# Reading an antibody interface with a head-tail adaptor protein

The target is a head-tail adaptor protein from Micrococcales, possibly one domain of it.

Target sequence: MAGEIVVRLRDVATGVDPYGNPVETTTETAIPGAFFAPEQASRESTEVGRESVTIKPSLYFPKSWPDITARDRVRVRGREYAVDGEPADWRSPWGSSLGGLVVTLQRVEG

Starting antibody Fv: VH: EVQLVESGGGLVQPGGSLRLSCAASGFTYDLYGESWVRQAPGKGLEWVSLIEVDGSTTYADSVKGRFIISRDNSKNTLYLQMNSLRAEDTAVYYCARLDILEDRLVWGQGTTVTVSS VL: DIQLTQSPSFLSASVGDRVTITCRASQGIGDYLAWYQQKPGKAPKLLIYGASNLASGVPSRFSGSGSGTEFKLTISSLQPEDFATYYCQQVDSGDKLTFGQGTRLEIK

A model of the two together, with the target as the first chain:
């Protein structure tokens, strides 16, 4: 299975305005090879008839560690998400080549 | 809850073929690696084959060229096509799934393959 | 190909004992070593990965150590449910997996 392309959104300083204040521009970088797990509802069986719990969306990049940080946002399938915490270097009992980067996401209210 | 169930084992003559299936249920995510591991009667564990999340495959030297691992994501089922079977392939065959996002390794109950004249 | 040799192959011990099982690799494998527990008639269960990381749901009496060519699994206070066969498992640079021959731990 080939992964999909996602877009990293990163704010960078590009100069100053006439008053010396920093100006930021959002850069967009295409990152290939992502495997996306969408947001899902799940039902906990701790109580009879209890409501579902929302499972956060995630990206996985097998065998690659793209430059994505906790300060970035990511567009996946046309929807923007914030990176939720530091991306994690995932380890596998079946080998380092099965490792990769796990990026937990959260919705951006907008 | 999460479950893997193997099927397709049986008695087969040397040189024959079998196809094992491993049906998965109850998993929340579709990001996983999968493996077949076998155990001959009274013997230790022997790894057979691995299929990774990106679809890449690896095989133990003892089965390479004879066995084919594959999966059908629409049926949530892992397969092992076993060709040119030999007596030394007699074993219980376990499937296993490593769920990447939950960091959890789940095993099936095993299915028995006996290769005998 | 990398061979894993476990010692001892068989161990008899009492509830409450501290036991140590050794796994030796024929060449260096960094910390890419896992330990599994298997009871008769059951599938294996992951205990330790990355030489020393305890898998989810595994009691803290289990611990792993080592790197390179020599690795150890330690059970600090043996419980009745710990009588089983234990396997180490490695993965090489070609993503081929091998298991050790196993160590059977029985009640004395």
């Amino acid at each position: 299975m080939a992964g999909e392309i996602v877009v990293r959104l990163r704010d960078v300083a590009t100069g100053v305005d006439p008053y010396g204040n920093p100006v930021e521009t959002t850069t967009e970088t295409a990152i290939p090879g992502a495997f996306f797990a969408p947001e899902q509802a799940s039902r906990e069986s701790t109580e009879v008839g209890r409501e579902s719990v929302t499972i956060k969306p995630s990206l996985y990049f097998p065998k690659s560690w793209p430059d994505i940080t906790a300060r970035d946002r990511v567009r996946v399938r046309g929807r923007e998400y914030a990176v939720d915490g530091e991306p994690a270097d995932w380890r596998s009992p079946w080998g380092s080549s099965l490792g990769g980067l796990v990026v937990t996401l959260q919705r951006v209210e907008g | 809850e999460v479950q893997l169930v193997e099927s397709g084992g049986g008695l087969v003559q040397p040189g024959g073929s079998l196809r094992l299936s491993c049906a998965a249920s109850g998993f929340t995510y579709d990001l996983y690696g999968e493996s077949w591991v076998r155990q001959a009667p009274g013997k230790g564990l022997e790894w057979v084959s691995l299929i990774e999340v990106d679809g890449s495959t690896t095989y133990a030297d003892s089965v390479k060229g004879r066995f084919i691992i594959s999966r059908d994501n629409s049926k949530n089922t892992l397969y092992l096509q076993m060709n040119s079977l030999r007596a030394e392939d007699t074993a219980v065959y376990y499937c296993a799934r490593l769920d990447i996002l939950e960091d959890r390794l789940v095993w099936g109950q095993g299915t028995t393959v006996t290769v005998s004249s | 190909d990398i061979q894993l040799t476990q010692s001892p192959s068989f161990l008899s011990a009492s509830v409450g004992d501290r036991v140590t099982i050794t796994c030796r690799a024929s060449q260096g494998i960094g910390d890419y070593l896992a330990w599994y527990q298997q009871k008769p008639g059951k599938a294996p269960k992951l205990l330790i990965y990355g030489a020393s990381n305890l898998a989810s749901g595994v009691p803290s009496r289990f611990s792993g150590s080592g790197s390179g060519t020599e690795f150890k699994l330690t059970i600090s206070s043996l419980q009745p449910e710990d009588f089983a066969t234990y396997y180490c498992q490695q993965v090489d640079s070609g993503d081929k997996l091998t298991f050790g021959q196993g160590t059977r731990l029985e009640i004395k």

The site combines a strand surface, including Phe35, Ala37 and Tyr60, with a strand and loop running from Trp90 to Leu98. Antibody residues are marked HC (heavy chain) or LC (light chain), and unmarked residues are the target's. Numbering is sequential along each chain.

All structures and outcomes here are computed predictions, untested by experiment. Each step mutates the parent sequence, meaning the best design so far, and only improvements are carried forward.

## CDR-H2 and the two CDR3 loops

How would you characterise the binding outcome of HC E52G?

Prediction: impaired binding. HC Glu52 forms a salt bridge with Lys63, whereas glycine only grazes Ser97 and Leu98. Losing the charge pair probably explains the cost.

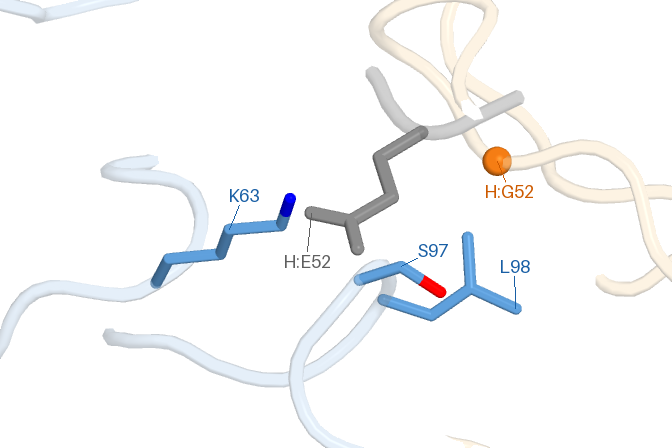
HC E52G beside Lys63, Ser97 and Leu98, with the old side chain gray, the new one orange and target residues blue. In every panel, a dashed line is a polar contact in that particular model; a bond that most other predictions lack is treated as absent in the text.

Is the LC K96R variant expected to keep, gain or lose binding?

Prediction: likely to keep it. Neither basic side chain makes lasting contact with the target. Elsewhere, the backbone hydrogen bond between HC Asp54 and Met1 disappears without evident cost.

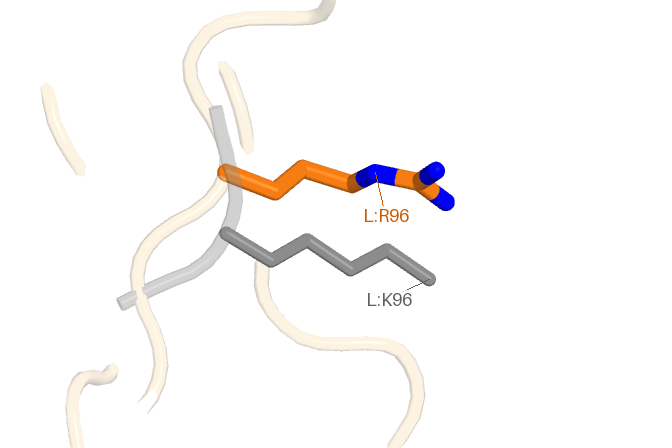
LC K96R, with no target residue near enough to draw.

How does HC V53Y alter the way the antibody recognises the target?

Prediction: recognition worsens. HC Val53 nestles against Phe35, Tyr60 and Pro62. Tyrosine meets Pro62 and Leu98 instead, and the antibody shifts, losing the Met1 bond and moving HC Leu101 from Ser58 to Ala37. The ring seems too large for this spot.

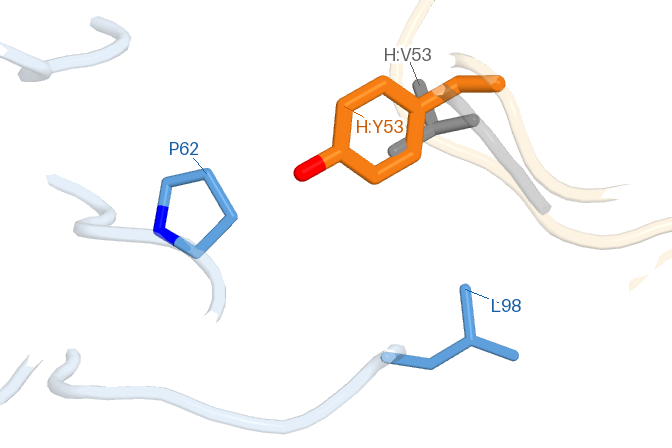
HC V53Y near Pro62 and Leu98, with the old binder laid onto the new pose.

Does HC L98W favour or disfavour binding?

Prediction: it does neither. Tryptophan keeps leucine's contacts with Trp90 and Trp94 and trades Pro93 for Ser92. There is apparently room for a larger hydrophobic group, but no reward.

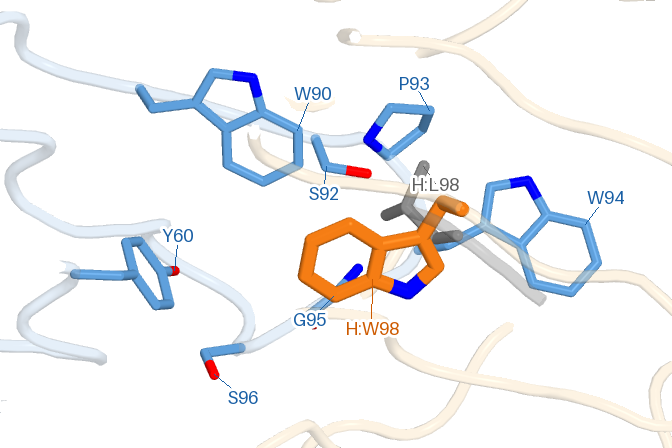
HC L98W among Tyr60, Trp90, Ser92, Pro93 and Trp94.

Is binding lower or higher after HC D54N with HC I100T?

Prediction: much lower. In the parent sequence, HC Asp54 bonds to Met1 and touches Phe35, while HC Ile100 lies against Tyr60 and Trp90, its backbone hydrogen-bonding to the latter. The variant cannot be placed reliably, so its contacts are unknown. Polar threonine may suit those aromatics poorly, but either mutation could be responsible.

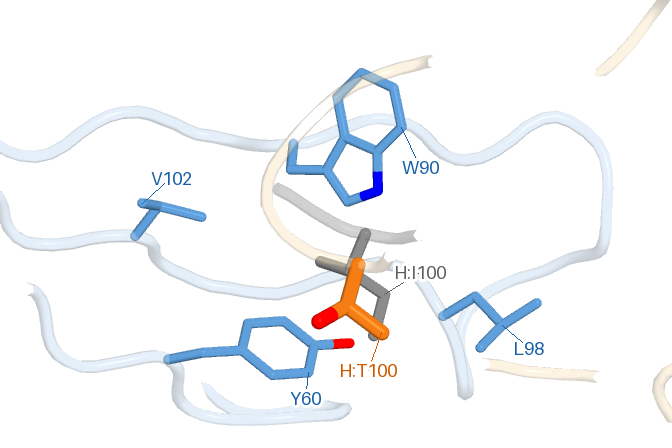
HC I100T with Tyr60, Trp90, Leu98 and Val102.

## CDR-H1 and the surrounding loops

What is the verdict on HC Y29H?

Prediction: beneficial, and it joins the parent sequence. Tyrosine rests on Ile55, while the smaller histidine only brushes Ala37. HC Thr28 gains packing against Gln40 and LC Asp95 against Leu98, though HC Val53 leaves Pro62. Histidine's own contacts do not explain the gain, which may be indirect.

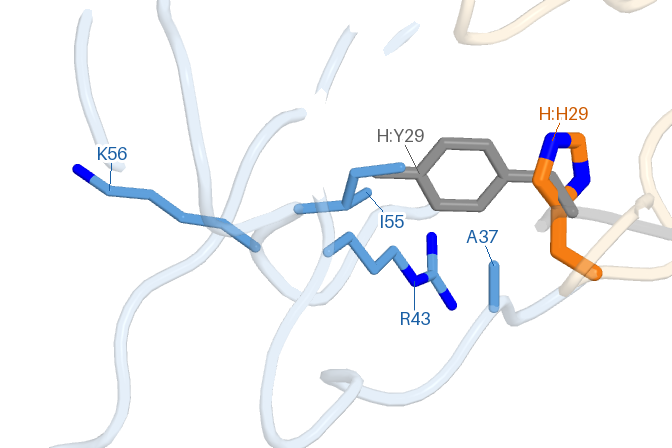
HC Y29H near Ala37, Arg43, Ile55 and Lys56.

What binding outcome follows from HC D54L with LC G50S?

Prediction: impaired binding. HC Leu54 keeps Phe35 and adds Pro62 but lacks the Met1 bond, while LC position 50 hardly reaches Arg91 either way. Despite new contacts with Ser97 and Trp90, HC Leu31 loses Ala37, HC Val53 loses Phe35 and LC Tyr32 loses Ser96. This loosening may be the cause, though neither mutation is isolated.

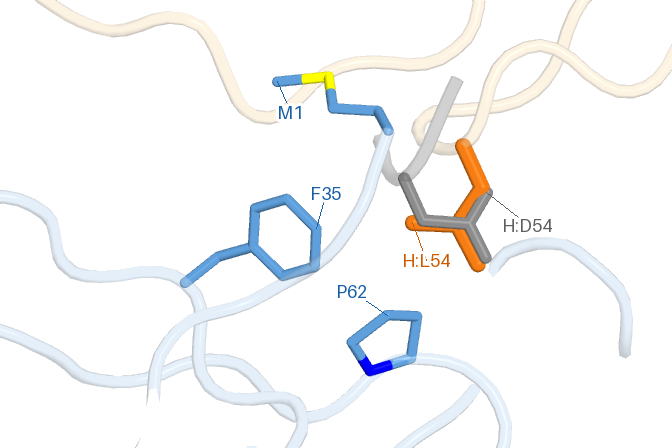
HC D54L beside Met1, Phe35 and Pro62.

Would you expect HC G33L to keep, gain or lose binding?

Prediction: likely to gain binding, and it is carried forward. Glycine scarcely reaches Trp94, whereas leucine fits against Trp90, Trp94 and Leu98, probably filling a hydrophobic gap. HC Leu31 also gains Tyr60, and hydrogen bonds link HC Asp103 to Trp90 and LC Tyr32 to Arg91, although HC Thr28 loses its Gln40 packing.

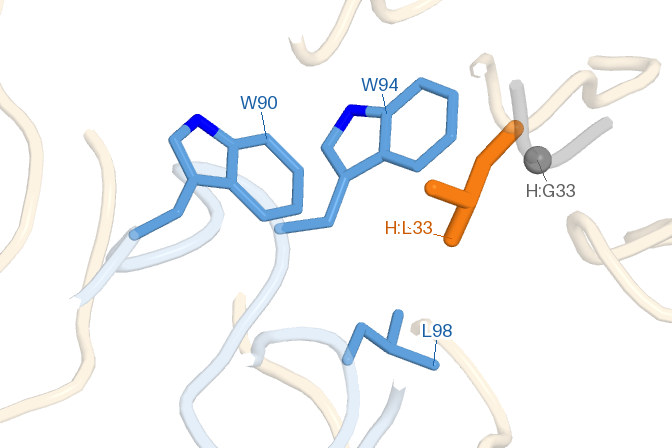
HC G33L with Trp90, Trp94 and Leu98.

How do HC E34D and LC Y32L together alter recognition?

Prediction: recognition is essentially unchanged. Either acid at HC position 34 only skims Trp94. LC Leu32 keeps tyrosine's contacts with Gly95 and Ser96 but gives up Arg91, hydrogen bond included. That appears tolerable, as does reduced heavy-chain packing against Tyr60 and Trp90.

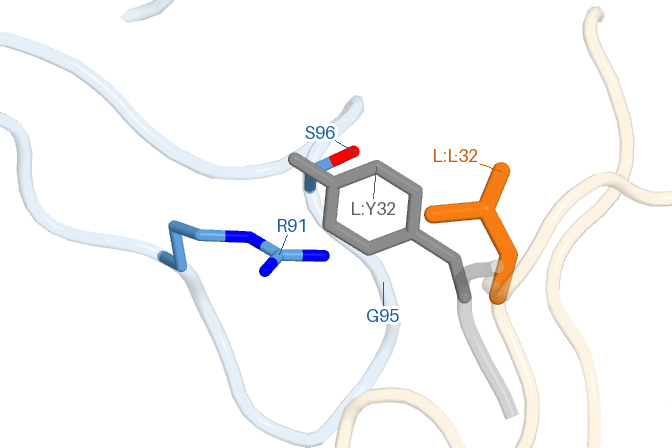
LC Y32L beside Arg91, Gly95 and Ser96.

Is binding favoured or disfavoured by HC L101I?

Prediction: neither. Leucine leans on Ser58, while its isomer only grazes Ser58 and Val102, and HC Leu31 loses Tyr60. A hydrophobic contact with a small polar residue plausibly contributes little.

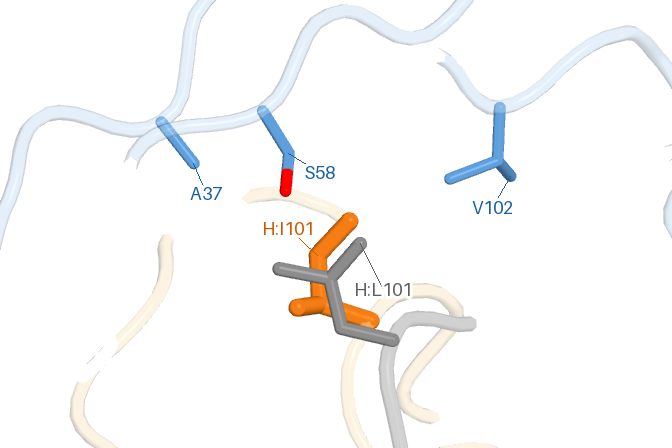
HC L101I near Ala37, Ser58 and Val102.

Does HC V53F leave binding lower or higher?

Prediction: much lower. Phenylalanine retains valine's Phe35 and Tyr60 contacts and adds Pro62, and LC Gln89 gains a bond to the Pro93 backbone. However, HC Leu31 loses Ala37 and Tyr60, and HC Leu33 loses Trp90. As with tyrosine, a ring here seems to disturb the surrounding fit.

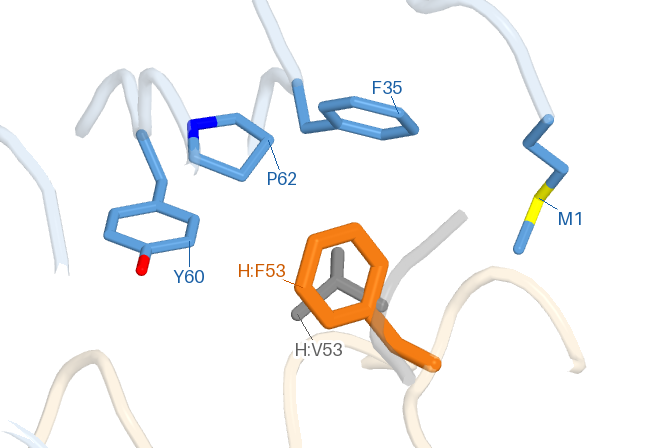
HC V53F among Met1, Phe35, Tyr60 and Pro62.

## The light chain and CDR-H3 along the target's loop

What is the verdict on LC D31I with LC Y32F?

Prediction: neutral. Isoleucine loses aspartate's salt bridge to Arg91 and finds no stable partner. Phenylalanine, lacking tyrosine's hydroxyl, loses the Arg91 hydrogen bond and touches only Ser96, while HC Leu33 slips off Trp94. Holding Arg91 appears optional.

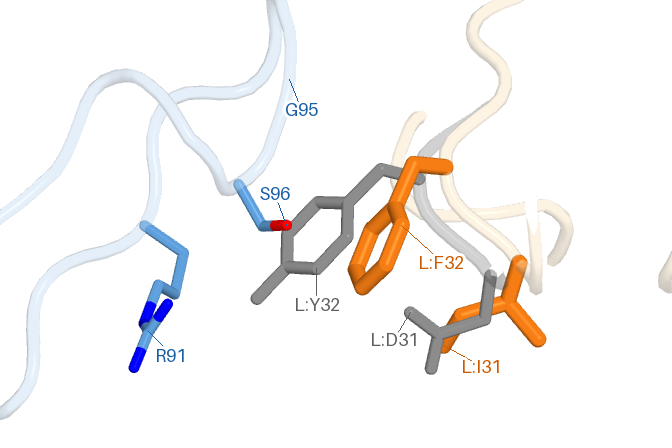
LC D31I and LC Y32F near Arg91, Gly95 and Ser96.

How would you describe binding after LC D95G?

Prediction: essentially unchanged binding. Aspartate pairs with Lys63, hydrogen-bonds to Ser97 and touches Leu98, whereas glycine merely brushes Ser97. HC Leu33 also loses Trp94. New contacts may compensate: the LC Asp92 backbone bonds to Ser97, HC Thr28 meets Gln40 and HC Leu98 meets Ser92.

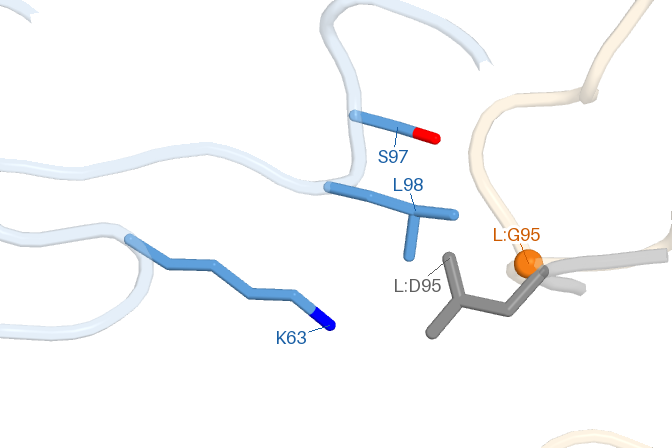
LC D95G beside Lys63, Ser97 and Leu98.

Should HC D103T with LC Y32D keep, gain or lose binding?

Prediction: likely to gain binding, and both enter the parent sequence. HC Thr103 keeps the hydrogen bond to Trp90 and adds packing against Pro93, which suits its methyl group. LC Asp32 still touches Gly95 and Ser96, replaces tyrosine's Arg91 contacts with a salt bridge, and hydrogen-bonds to both the side chain and backbone of Ser96. HC Ile100 regains its backbone bond to Trp90, and HC Thr28 its Gln40 packing. Neither mutation can be credited alone.

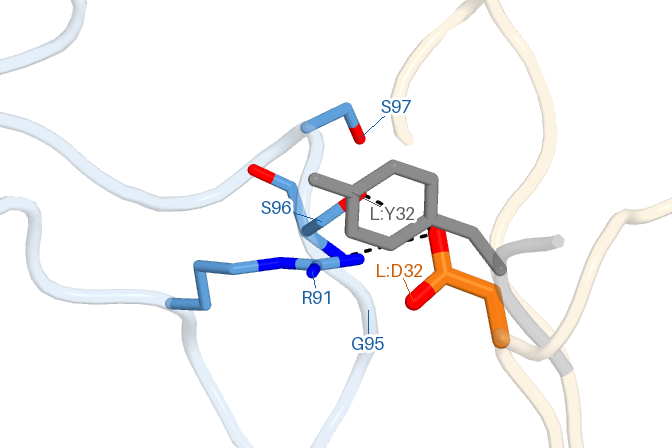
LC Y32D with Arg91, Gly95, Ser96 and Ser97.

What does LC D31S do to recognition?

Prediction: recognition stays about the same. Serine has no lasting target contact, and Arg91 loses its salt bridges to both LC positions 31 and 32. This suggests that the previous step's gain does not depend on pairing with Arg91.

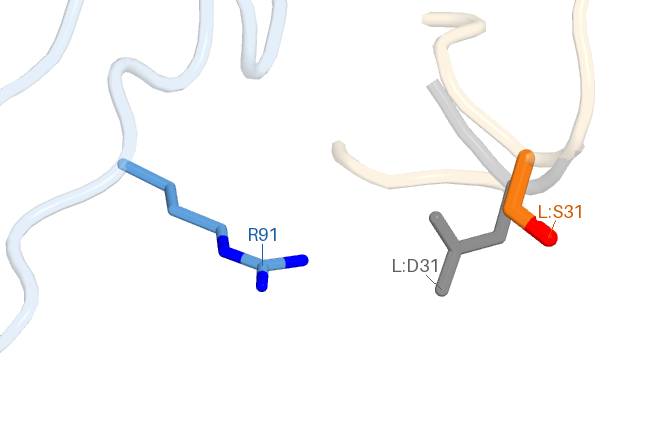
LC D31S near Arg91.

Does HC I100V with LC D31W favour or disfavour binding?

Prediction: it does neither. Valine, smaller but still hydrophobic, preserves isoleucine's contacts with Tyr60 and Trp90, including the backbone bond. LC Trp31 finds no steady partner, and both Arg91 salt bridges again vanish without apparent penalty.

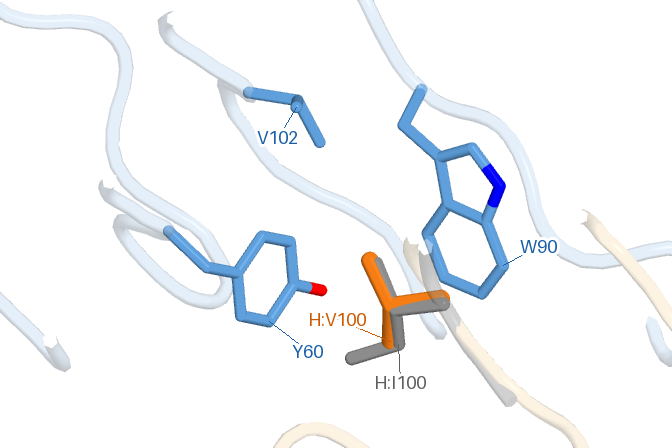
HC I100V beside Tyr60, Trp90 and Val102.

Is binding lower or higher after HC L98F with HC T103A?

Prediction: lower. HC Phe98 keeps Trp90 and Pro93 but loses Trp94, and alanine gives up threonine's Trp90 bond and Pro93 contact. HC Ile100 loses its Trp90 bond and HC Leu33 leaves Leu98, despite other gains at Gln40 and Leu98. Since tryptophan is tolerated at HC position 98 in an earlier parent sequence, losing threonine is a plausible cause, but this step cannot separate the two.

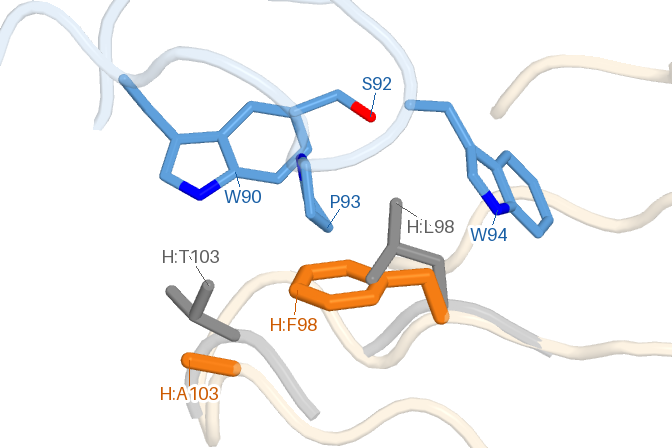
HC L98F and HC T103A with Trp90, Ser92, Pro93 and Trp94.

## The whole interface

The best design carries HC Y29H, HC G33L, HC D103T and LC Y32D. It is predicted to be a far better binder than the starting antibody, and its interface is modelled with confidence.

Final sequence: VH: EVQLVESGGGLVQPGGSLRLSCAASGFTHDLYLESWVRQAPGKGLEWVSLIEVDGSTTYADSVKGRFIISRDNSKNTLYLQMNSLRAEDTAVYYCARLDILETRLVWGQGTTVTVSS VL: DIQLTQSPSFLSASVGDRVTITCRASQGIGDDLAWYQQKPGKAPKLLIYGASNLASGVPSRFSGSGSGTEFKLTISSLQPEDFATYYCQQVDSGDKLTFGQGTRLEIK

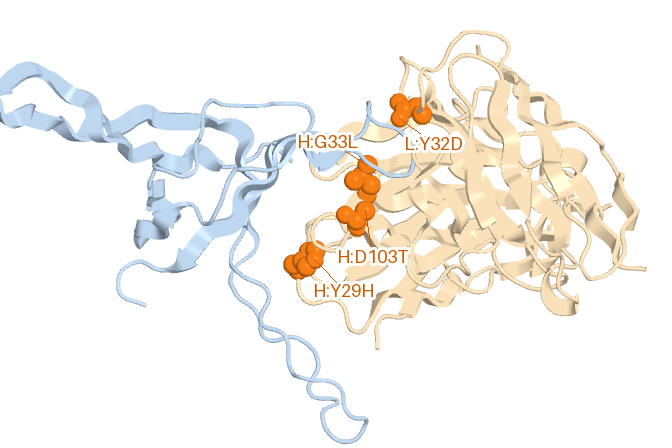
The final complex, with the target pale blue, the binder pale orange and side chains that differ from the start as orange spheres.

The predictions favour a hydrophobic cradle around Trp90, Trp94 and Leu98. Leucine at HC position 33 adds to one formed by HC Leu50, HC Leu98, HC Leu105, LC Val91 and LC Leu97. Isoleucine or valine at HC position 100 spans Trp90 and Tyr60, while HC Leu31 and the compact HC Val53 cover Phe35 and Tyr60.

Around this core, they favour glutamate at HC position 52 facing Lys63, histidine over tyrosine at HC position 29, and the small hydrogen-bonding residues HC Thr103 and LC Asp32 taken together. Salt bridges to Arg91 appear dispensable, and LC positions 31, 95 and 96 tolerate the changes tried.

The predictions argue against aromatic rings at HC position 53 and glycine at HC position 52. They also suggest caution in replacing HC Asp54, making HC position 100 polar or trimming HC Thr103 to alanine, although that evidence comes only from paired mutations.